# Editing a nanobody against an anti-sigma-factor antagonist

The target was an anti-sigma-factor antagonist from Desulfonatronovibrionaceae.

Target sequence: MQGEENQLVLKIDQNIVSANAKEIKEKLKESIPQESGTLVVDLGQVDQVDSIGVGVLIATFNSLKKEGKGFKLVNVDDNLYNLFQVMRLNKHFEIEGKN

Starting nanobody, numbered sequentially along the chain: QVQLVESGGGLVQAGGSLRLSCAASGSVSIILQTGWYRQAPGKQRELVAAIDFNGRTNYADSVKGRFTISRGNAKNTVYLQMNSLSVEDTAVYYCAALVLEDDDDDDSISYYAYWGQGTQVTVSS

Co-folded model of the target and the binder:
Amino acid sequence: MQGEENQLVLKIDQNIVSANAKEIKEKLKESIPQESGTLVVDLGQVDQVDSIGVGVLIATFNSLKKEGKGFKLVNVDDNLYNLFQVMRLNKHFEIEGKN
Amino acid sequence: QVQLVESGGGLVQAGGSLRLSCAASGSVSIILQTGWYRQAPGKQRELVAAIDFNGRTNYADSVKGRFTISRGNAKNTVYLQMNSLSVEDTAVYYCAALVLEDDDDDDSISYYAYWGQGTQVTVSS
């Protein structure tokens, strides 16, 4: 029996905005680990997230939290990183900027 | 908790203009989007215009080019400038805000829609 945490990485290749929120929501839903683990979302190609896009990320986090699963954002550009910090999202899940 | 107060409604002649204001007050919360919705008698409430935290705007097709949503300097007030009004614009106009709230008790993130009480706009021919 292994107690190791599983991570599943999803790379988003478009901005997270109202026009594509449904598609991105489905990709996030399909990427949720089946067992315990963490969904890692790579935002390296994402420049913009609007209010609907924030809602998609929060809904994903809340769903994972209900199942005891983790949520993490990586490769977040400086503008989005600052925006997410103003929203205090980093209080609830890990957000890593670009290196 | 957020409270929204609309103002600026009233009676106006067709072709005229009105400017609606939505002032938000309450606890320190992050407002993700503020919008104006309207409901004419016997119809469903519909989106008119919205502005998000990035300043991006969205308009119903029926008001594009005539209405402008904007945010005040203090960012707790949102305006709807309504030009070239017609009888079809007659409705109760509601301000709504999508607010991000942090629930300390269960360590979750929730967002809620808060609504104002509405302001009547009547366009006479």

All structures and outcomes here were predicted by computer, and none was tested experimentally.

## Trial 1: I30->Y, D107->G, Y111->Q

In the starting binder, I30 lay against target M87, Y111 covered target G55, and D107 touched target K65 while hydrogen bonding to target H92. Together, the edits were predicted to boost binding, and the variant became the incumbent, the design to beat.

Y30 reached target V86 as well as M87, G107 bonded to H92 through its backbone, and Q111 only grazed G55. Binder D52 gained a hydrogen bond to the backbone of target S51, while binder D106 lost its bond to K65. Wider nonpolar coverage by tyrosine may have helped, but no edit was isolated.

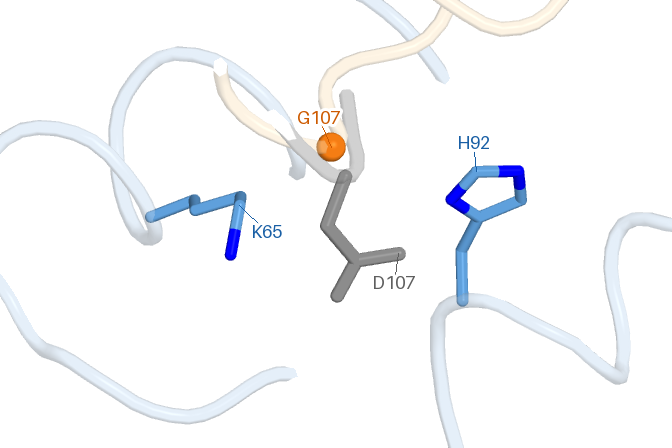
D107->G is shown with target K65 and H92, with the old side chain gray, the new residue orange and the target residues blue. Here and below, any dashes link polar atoms that lie close in one sampled model; the text goes by what most predictions agree on, which may be fewer bonds.

## Trial 2: D52->R, R56->K, S108->G

Binder D52 bonded to target S51 despite sitting near the like-charged target D50. Binder R56 formed a salt bridge with D50 and a hydrogen bond with target Q48, while binder S108 made only glancing contacts. Predicted affinity fell sharply below the incumbent's.

R52 and K56 kept none of those bonds, and G108 changed little. A positive charge near D50 might seem attractive, but side-chain reach and geometry apparently mattered more.

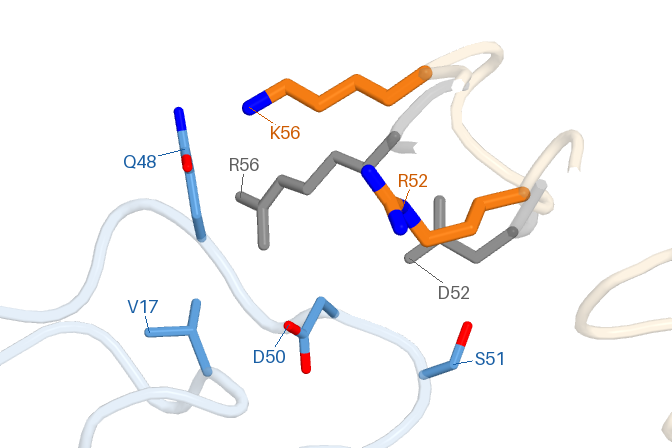
D52->R and R56->K are shown with target V17, Q48, D50 and S51.

## Trial 3: S29->W, D52->N, D102->N

These edits enlarged binder S29, which had no steady partner, and neutralized two binder acids: D52, bonded to target S51, and D102, paired with target R88 and H92. The variant was predicted to bind worse.

W29 gained contacts with target M87, R88 and H92. However, N52 lost its hydrogen bond, N102 kept only its H92 bond, and binder R56 lost its salt bridge. The polar losses probably outweighed the added packing.

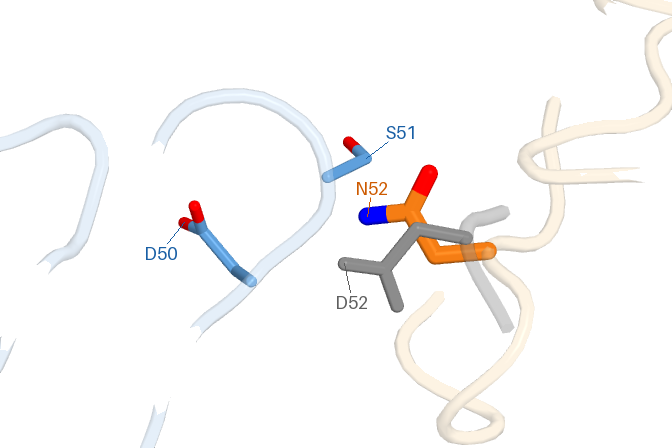
D52->N is shown with target D50 and S51.

## Trial 4: Y30->G, D102->Y, Q111->P

Binder Y30 covered target V86 and M87, binder D102 engaged target R88 and H92, and binder Q111 brushed target G55. Computed binding went down steeply.

G30 and P111 made no steady contact. Y102 rested on H92 without the acid's salt bridge or hydrogen bond, and binder G107 lost its H92 bond too. Losing nonpolar coverage and polar anchoring together was the likely cost.

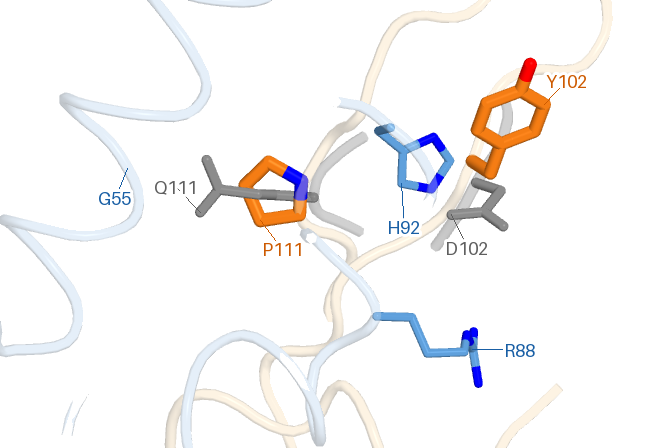
D102->Y and Q111->P appear with target G55, R88 and H92.

## Trial 5: Y30->A, N54->M, D106->Y

Of these binder residues, only Y30 was firmly engaged, on target V86 and M87; N54 skimmed target V49 and D50, and D106 skimmed target K65. The edits were predicted to diminish binding greatly.

The variant could not be placed reliably, so its contacts were unknown. Trimming tyrosine to a methyl group was one plausible cause.

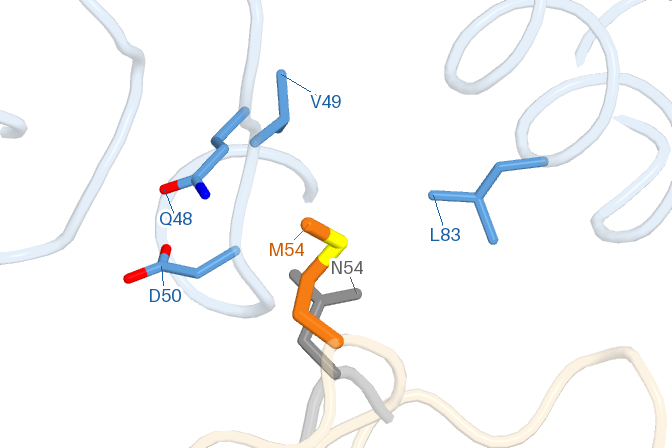
N54->M is shown with target Q48, V49, D50 and L83.

## Trial 6: D52->Y, N54->T, L100->V

Binder D52 bonded to target S51, binder N54 lightly met target V49 and D50, and binder L100 nestled against target I58 and M87. Predicted affinity fell a long way.

No dependable pose emerged. Tyrosine may have been too bulky for the small acid's place, or valine too short to match leucine's reach.

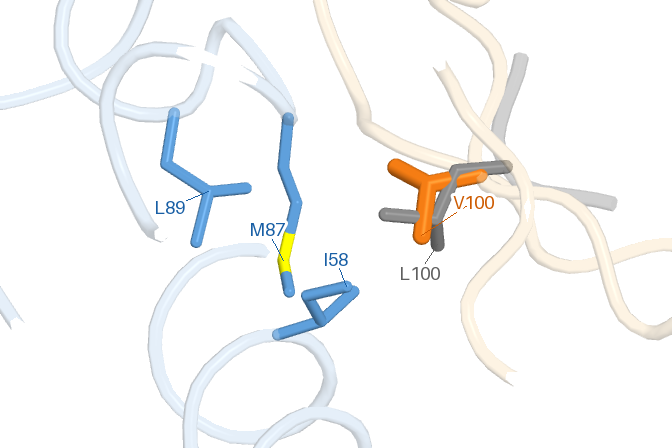
L100->V appears with target I58, M87 and L89.

## Trial 7: S29->I, F53->Y, I109->H

Binder S29 lacked a steady partner, whereas binder F53 lay across target D50, S51, V54, L83 and M87. Binder I109 fitted against target I58, F61 and H92, its backbone bonded to target N62. This variant was predicted to bind far worse.

Its placement was uncertain. Adding polar groups at two largely hydrophobic sites may have been costly, since such groups must shed water to be buried.

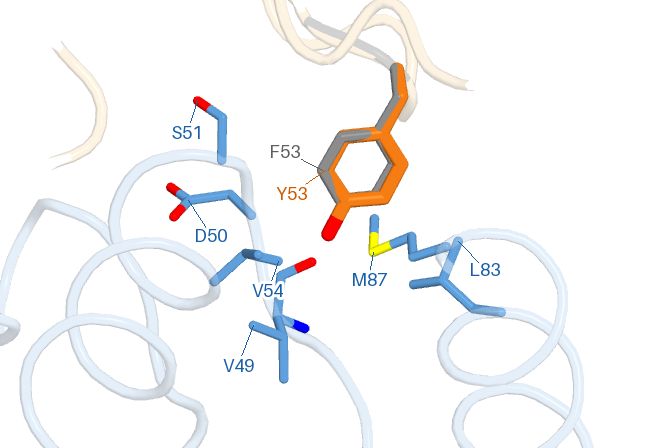
F53->Y is overlaid on the incumbent's pose, with target V49, D50, S51, V54, L83 and M87.

## Trial 8: Y30->D, R56->H, D102->S

In the incumbent, Y30 covered target V86 and M87, R56 held target Q48 and D50, and D102 held target R88 and H92. Computed binding went down markedly.

D30 formed a salt bridge with R88, but H56 and S102 retained only faint contacts. The new ion pair seemingly could not repay the lost packing and bonds.

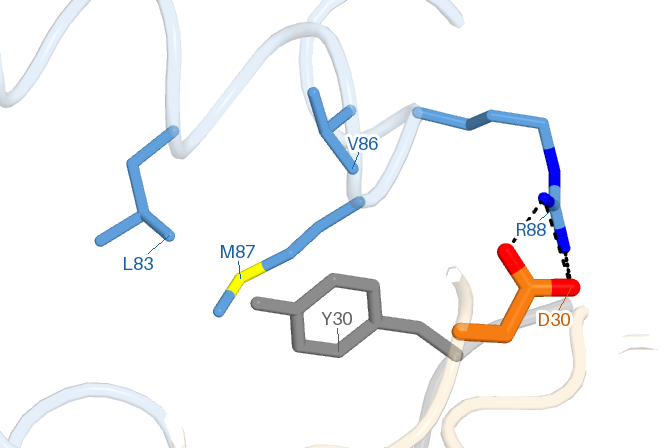
Y30->D is shown with target L83, V86, M87 and R88.

## Trial 9: S29->I, Q33->K, S110->H

Binder S29 and S110 had no lasting contacts, and binder Q33 only grazed target S51. Predicted affinity rose, and all three edits passed into the new incumbent.

I29 settled against target R88, K33 still grazed S51, and H110 stayed free. Binder D52 lost its S51 bond and binder R56 its salt bridge. Isoleucine may have compensated by packing along arginine's hydrocarbon stem, though the contacts explained the gain only partly.

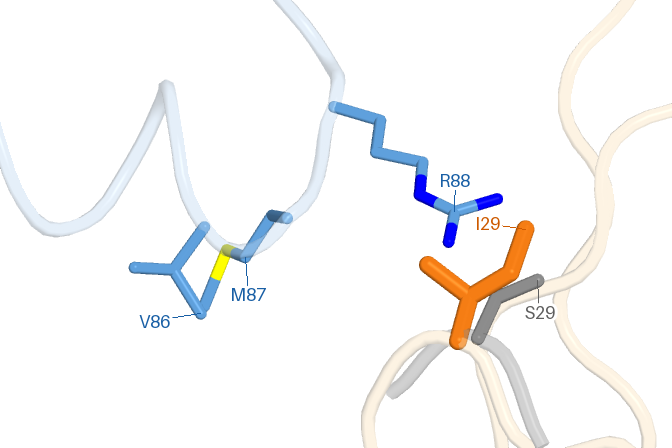
S29->I appears with target V86, M87 and R88.

## Trial 10: V28->I, D106->T, A113->T

Binder V28 and A113 made no steady target contact, while in this incumbent the backbone of D106 again bonded to target K65. The variant was predicted to bind better and became the incumbent.

I28 and T113 remained off the interface, and T106 merely brushed K65. Elsewhere, binder D52 now pressed against target S51 and bonded to both its backbone and side chain. The edits may have acted indirectly, by adjusting the loops.

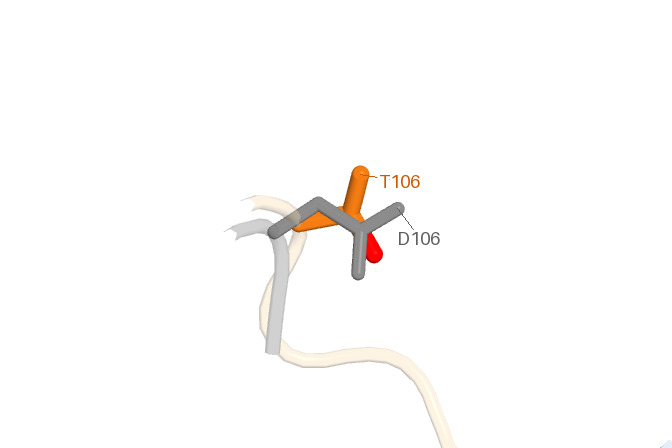
D106->T is shown with no target residue near enough to draw.

## Trial 11: L100->W, D104->E, G107->W

Binder L100 leaned on target M87, binder D104 grazed target K91, and the backbone of binder G107 bonded to target H92. The edits were predicted to diminish binding severely.

There was no trustworthy pose to inspect. Two large indole rings may have crowded the interface or distorted the CDR3 loop.

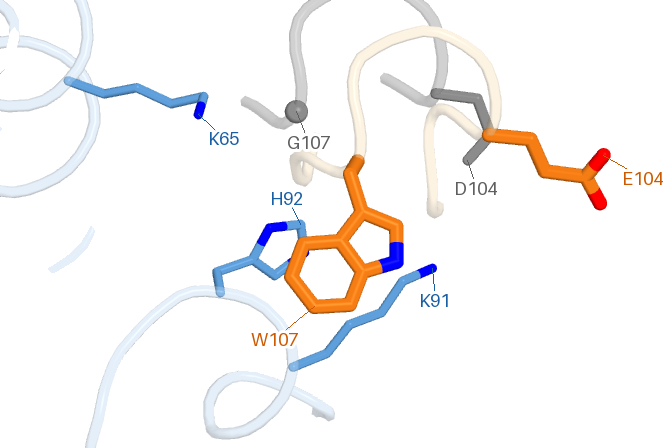
G107->W and D104->E are overlaid on the incumbent's pose, with target K65, K91 and H92.

## Trial 12: D52->I, F53->Y, L100->I

Binder D52 gripped target S51, binder F53 covered the patch around target V54, L83 and M87, and binder L100 also met M87. Predicted affinity fell substantially.

I52, whose side chain cannot hydrogen bond, kept only light contacts. Y53 bonded to the backbone of target V49 but no longer packed against S51 or V54, while I100 added target I58. The loosened hold around S51 probably outweighed these gains.

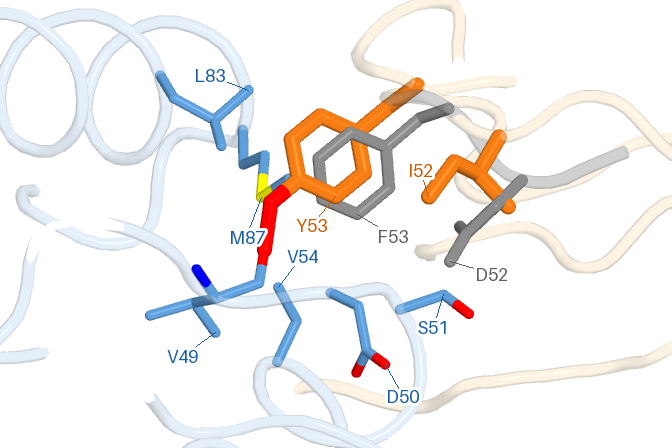
F53->Y and D52->I appear with target V49, D50, S51, V54, L83 and M87.

## Trial 13: F53->Y, D104->S, T106->S

Binder F53 lay on target D50, S51, V54, L83 and M87, while binder D104 and T106 skimmed target K91 and K65, respectively. Computed binding went down.

Y53 kept all the ring's partners and added a bond to the backbone of target V49. S104 lost touch with K91, and S106 still skimmed K65. The contacts did not explain the decline; burying a hydroxyl or removing an acid near K91 may have contributed.

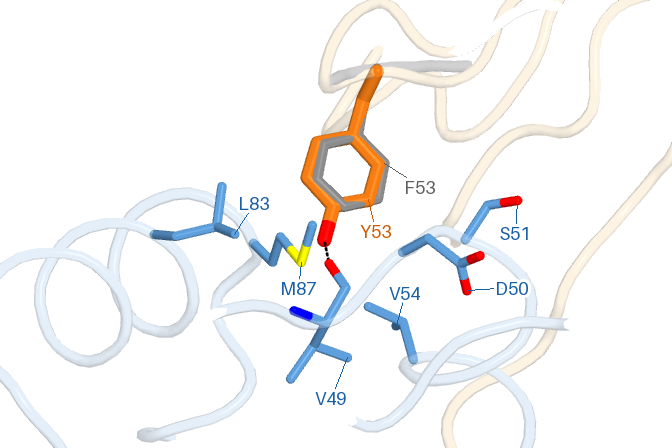
F53->Y is shown with target V49, D50, S51, V54, L83 and M87.

## Trial 14: L100->G, D102->E, D104->K

Binder L100 touched target M87. In this incumbent, D102 bonded to target H92 and formed its salt bridge with target K91, which binder D104 also grazed. The variant was predicted to bind much worse.

G100 and K104 had no steady partners, and E102 only brushed H92. Binder I29 and Y30 also slipped off target R88 and V86. Glutamate preserved the charge but not the salt bridge, suggesting that length mattered, although the neighbouring edits could have displaced it.

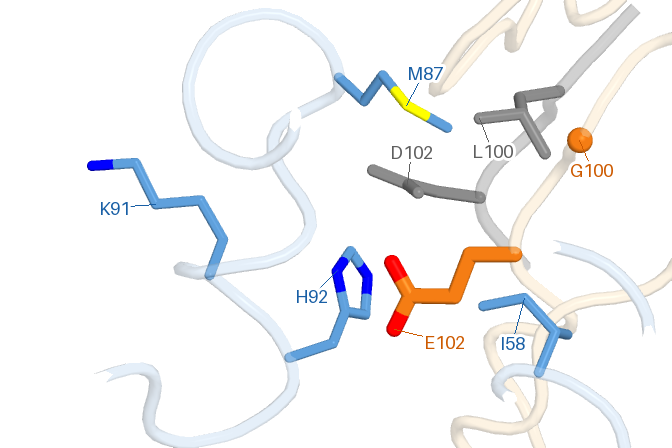
D102->E and L100->G appear with target I58, M87, K91 and H92.

## Trial 15: I29->F, L32->Y, R56->H

Rings replaced three binder side chains: I29 on target M87 and R88, L32 on target V54 and M87, and R56, bonded to target Q48. A large fall in predicted affinity followed.

F29 only grazed target V86, Y32 kept M87 but traded V54 for target S51, and H56 lost contact. Binder Y30 gained R88 and binder L100 gained target I58, yet the rings probably fitted less well than the side chains they replaced.

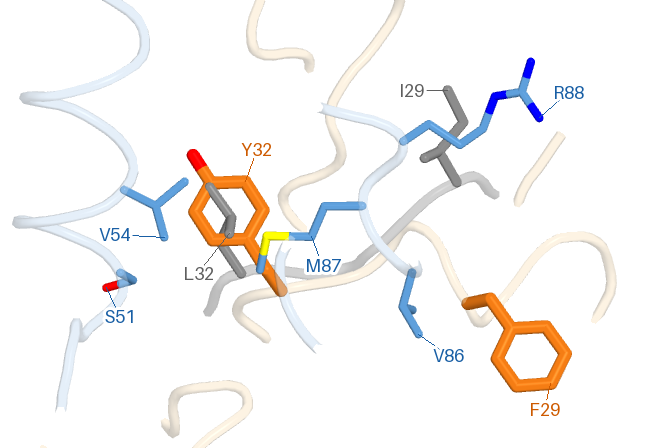
L32->Y and I29->F are shown with target S51, V54, V86, M87 and R88.

## Trial 16: L32->S, D52->Y, R56->N

Binder L32 sat against target V54 and M87, while binder D52 and R56 bonded to target S51 and Q48, respectively. Computed binding went down drastically.

None of the replacements made steady contact, and the nanobody adopted a different pose. The original residues had probably helped fix its orientation.

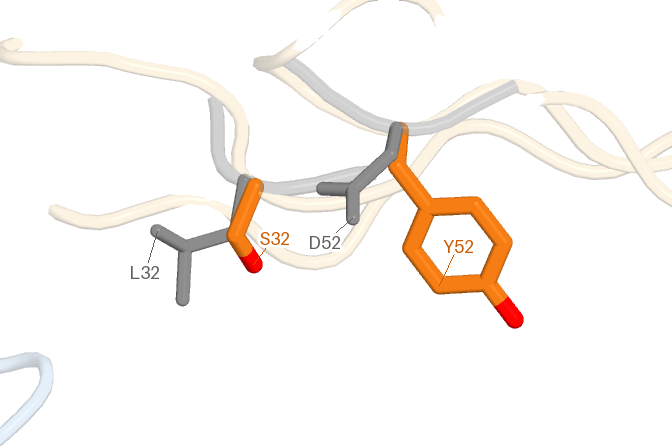
D52->Y and L32->S are shown with the incumbent overlaid on the variant's pose and no target residue near enough to draw.

## Trial 17: Y30->D, D104->N, I109->E

Binder Y30 covered target V86 and M87, binder D104 brushed target K91, and binder I109 fitted against target I58, F61 and H92. These edits were predicted to diminish binding heavily.

The resulting pose was too uncertain to interpret. Acids at two hydrophobic contacts were a likely problem, because nonpolar surfaces cannot replace the water around a charge.

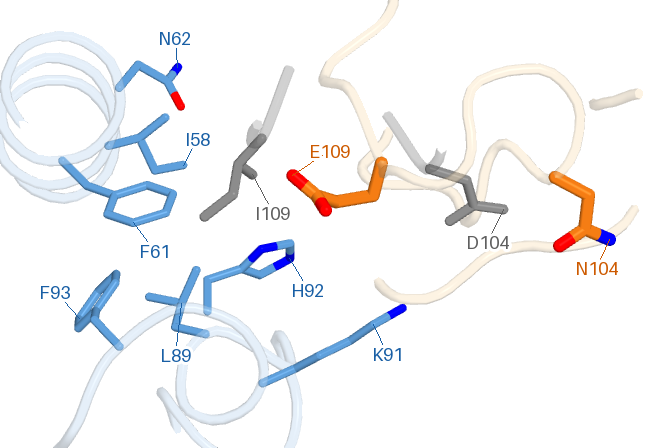
I109->E and D104->N are overlaid on the incumbent's pose, with target I58, F61, N62, L89, K91, H92 and F93.

## Trial 18: Y30->H, L32->F, R56->K

Binder Y30 and L32 shared target M87 and reached target V86 and V54, respectively, while binder R56 bonded to target Q48. The variant was predicted to bind far worse.

H30 shifted to target R88, which binder I29 left, and F32 shifted to target S51. K56 gained a hydrogen bond to target S18 and a salt bridge with target D50. These polar gains apparently could not replace the hydrophobic packing.

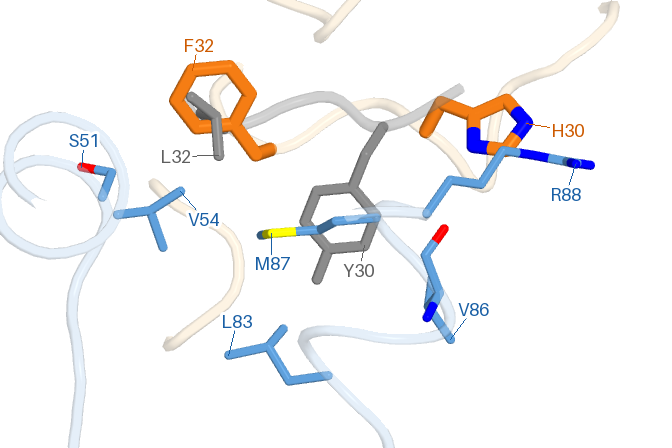
Y30->H and L32->F appear with target S51, V54, L83, V86, M87 and R88.

## Trial 19: L100->F, D102->H, T106->S

Binder L100 rested on target M87, binder D102 held target K91 and H92, and binder T106 skimmed target K65. Predicted affinity fell steeply.

F100 added target I58, and S106 changed little. H102 kept H92 but lost the salt bridge, and binder D52 lost its hold on target S51. Extra packing seemed unable to offset the missing polar anchors.

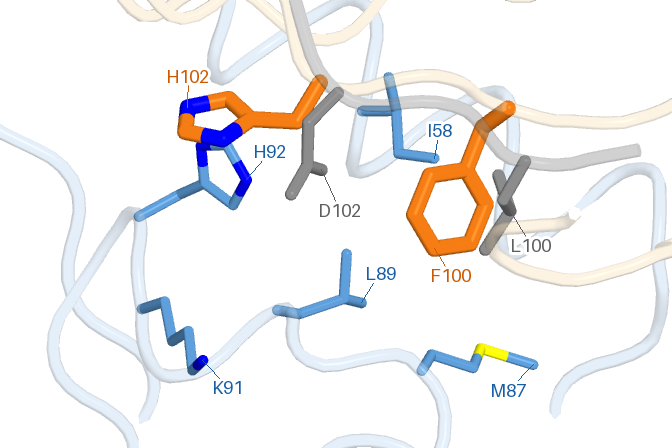
D102->H and L100->F are shown with target I58, M87, L89, K91 and H92.

## The edits carried forward

The best design was the incumbent from trial 10, carrying V28->I, S29->I, I30->Y, Q33->K, D106->T, D107->G, S110->H, Y111->Q and A113->T. It was predicted to bind far better than the start, with a confidently modelled interface.

Final sequence: QVQLVESGGGLVQAGGSLRLSCAASGSIIYILKTGWYRQAPGKQRELVAAIDFNGRTNYADSVKGRFTISRGNAKNTVYLQMNSLSVEDTAVYYCAALVLEDDDDTGSIHQYTYWGQGTQVTVSS

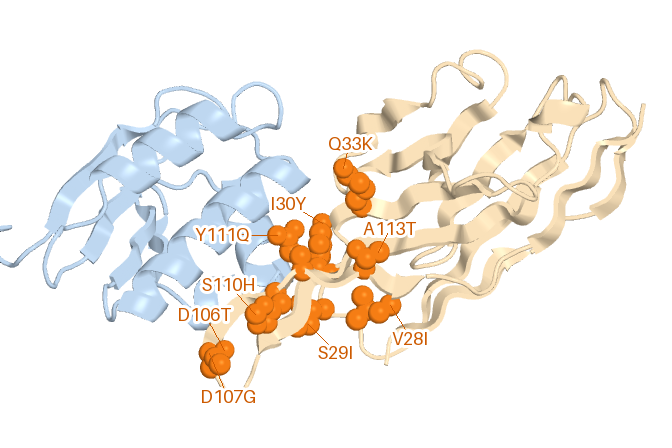
The final complex is shown with the target pale blue, the binder pale orange and the changed side chains as orange spheres.

The predictions favored close hydrophobic packing around target M87, supplied by binder I29, Y30, L32, F53 and L100: aromatic rings at 30 and 53, and aliphatic side chains at the others. They also favored nonpolar binder I109 against target I58, F61 and H92.

Around that core, they favored specific polar pairs: binder D52 with target S51, binder R56 with target Q48, binder D102 with target H92 and a nearby positive charge, and the backbone of binder G107 with H92.

Because edits came in groups, each preference remained an inference. The predictions argued against small or charged residues at binder position 30, rings at 32, added polarity at 53 or 109, and replacing L100, D52, R56 or D102, even when the substitute offered a new contact.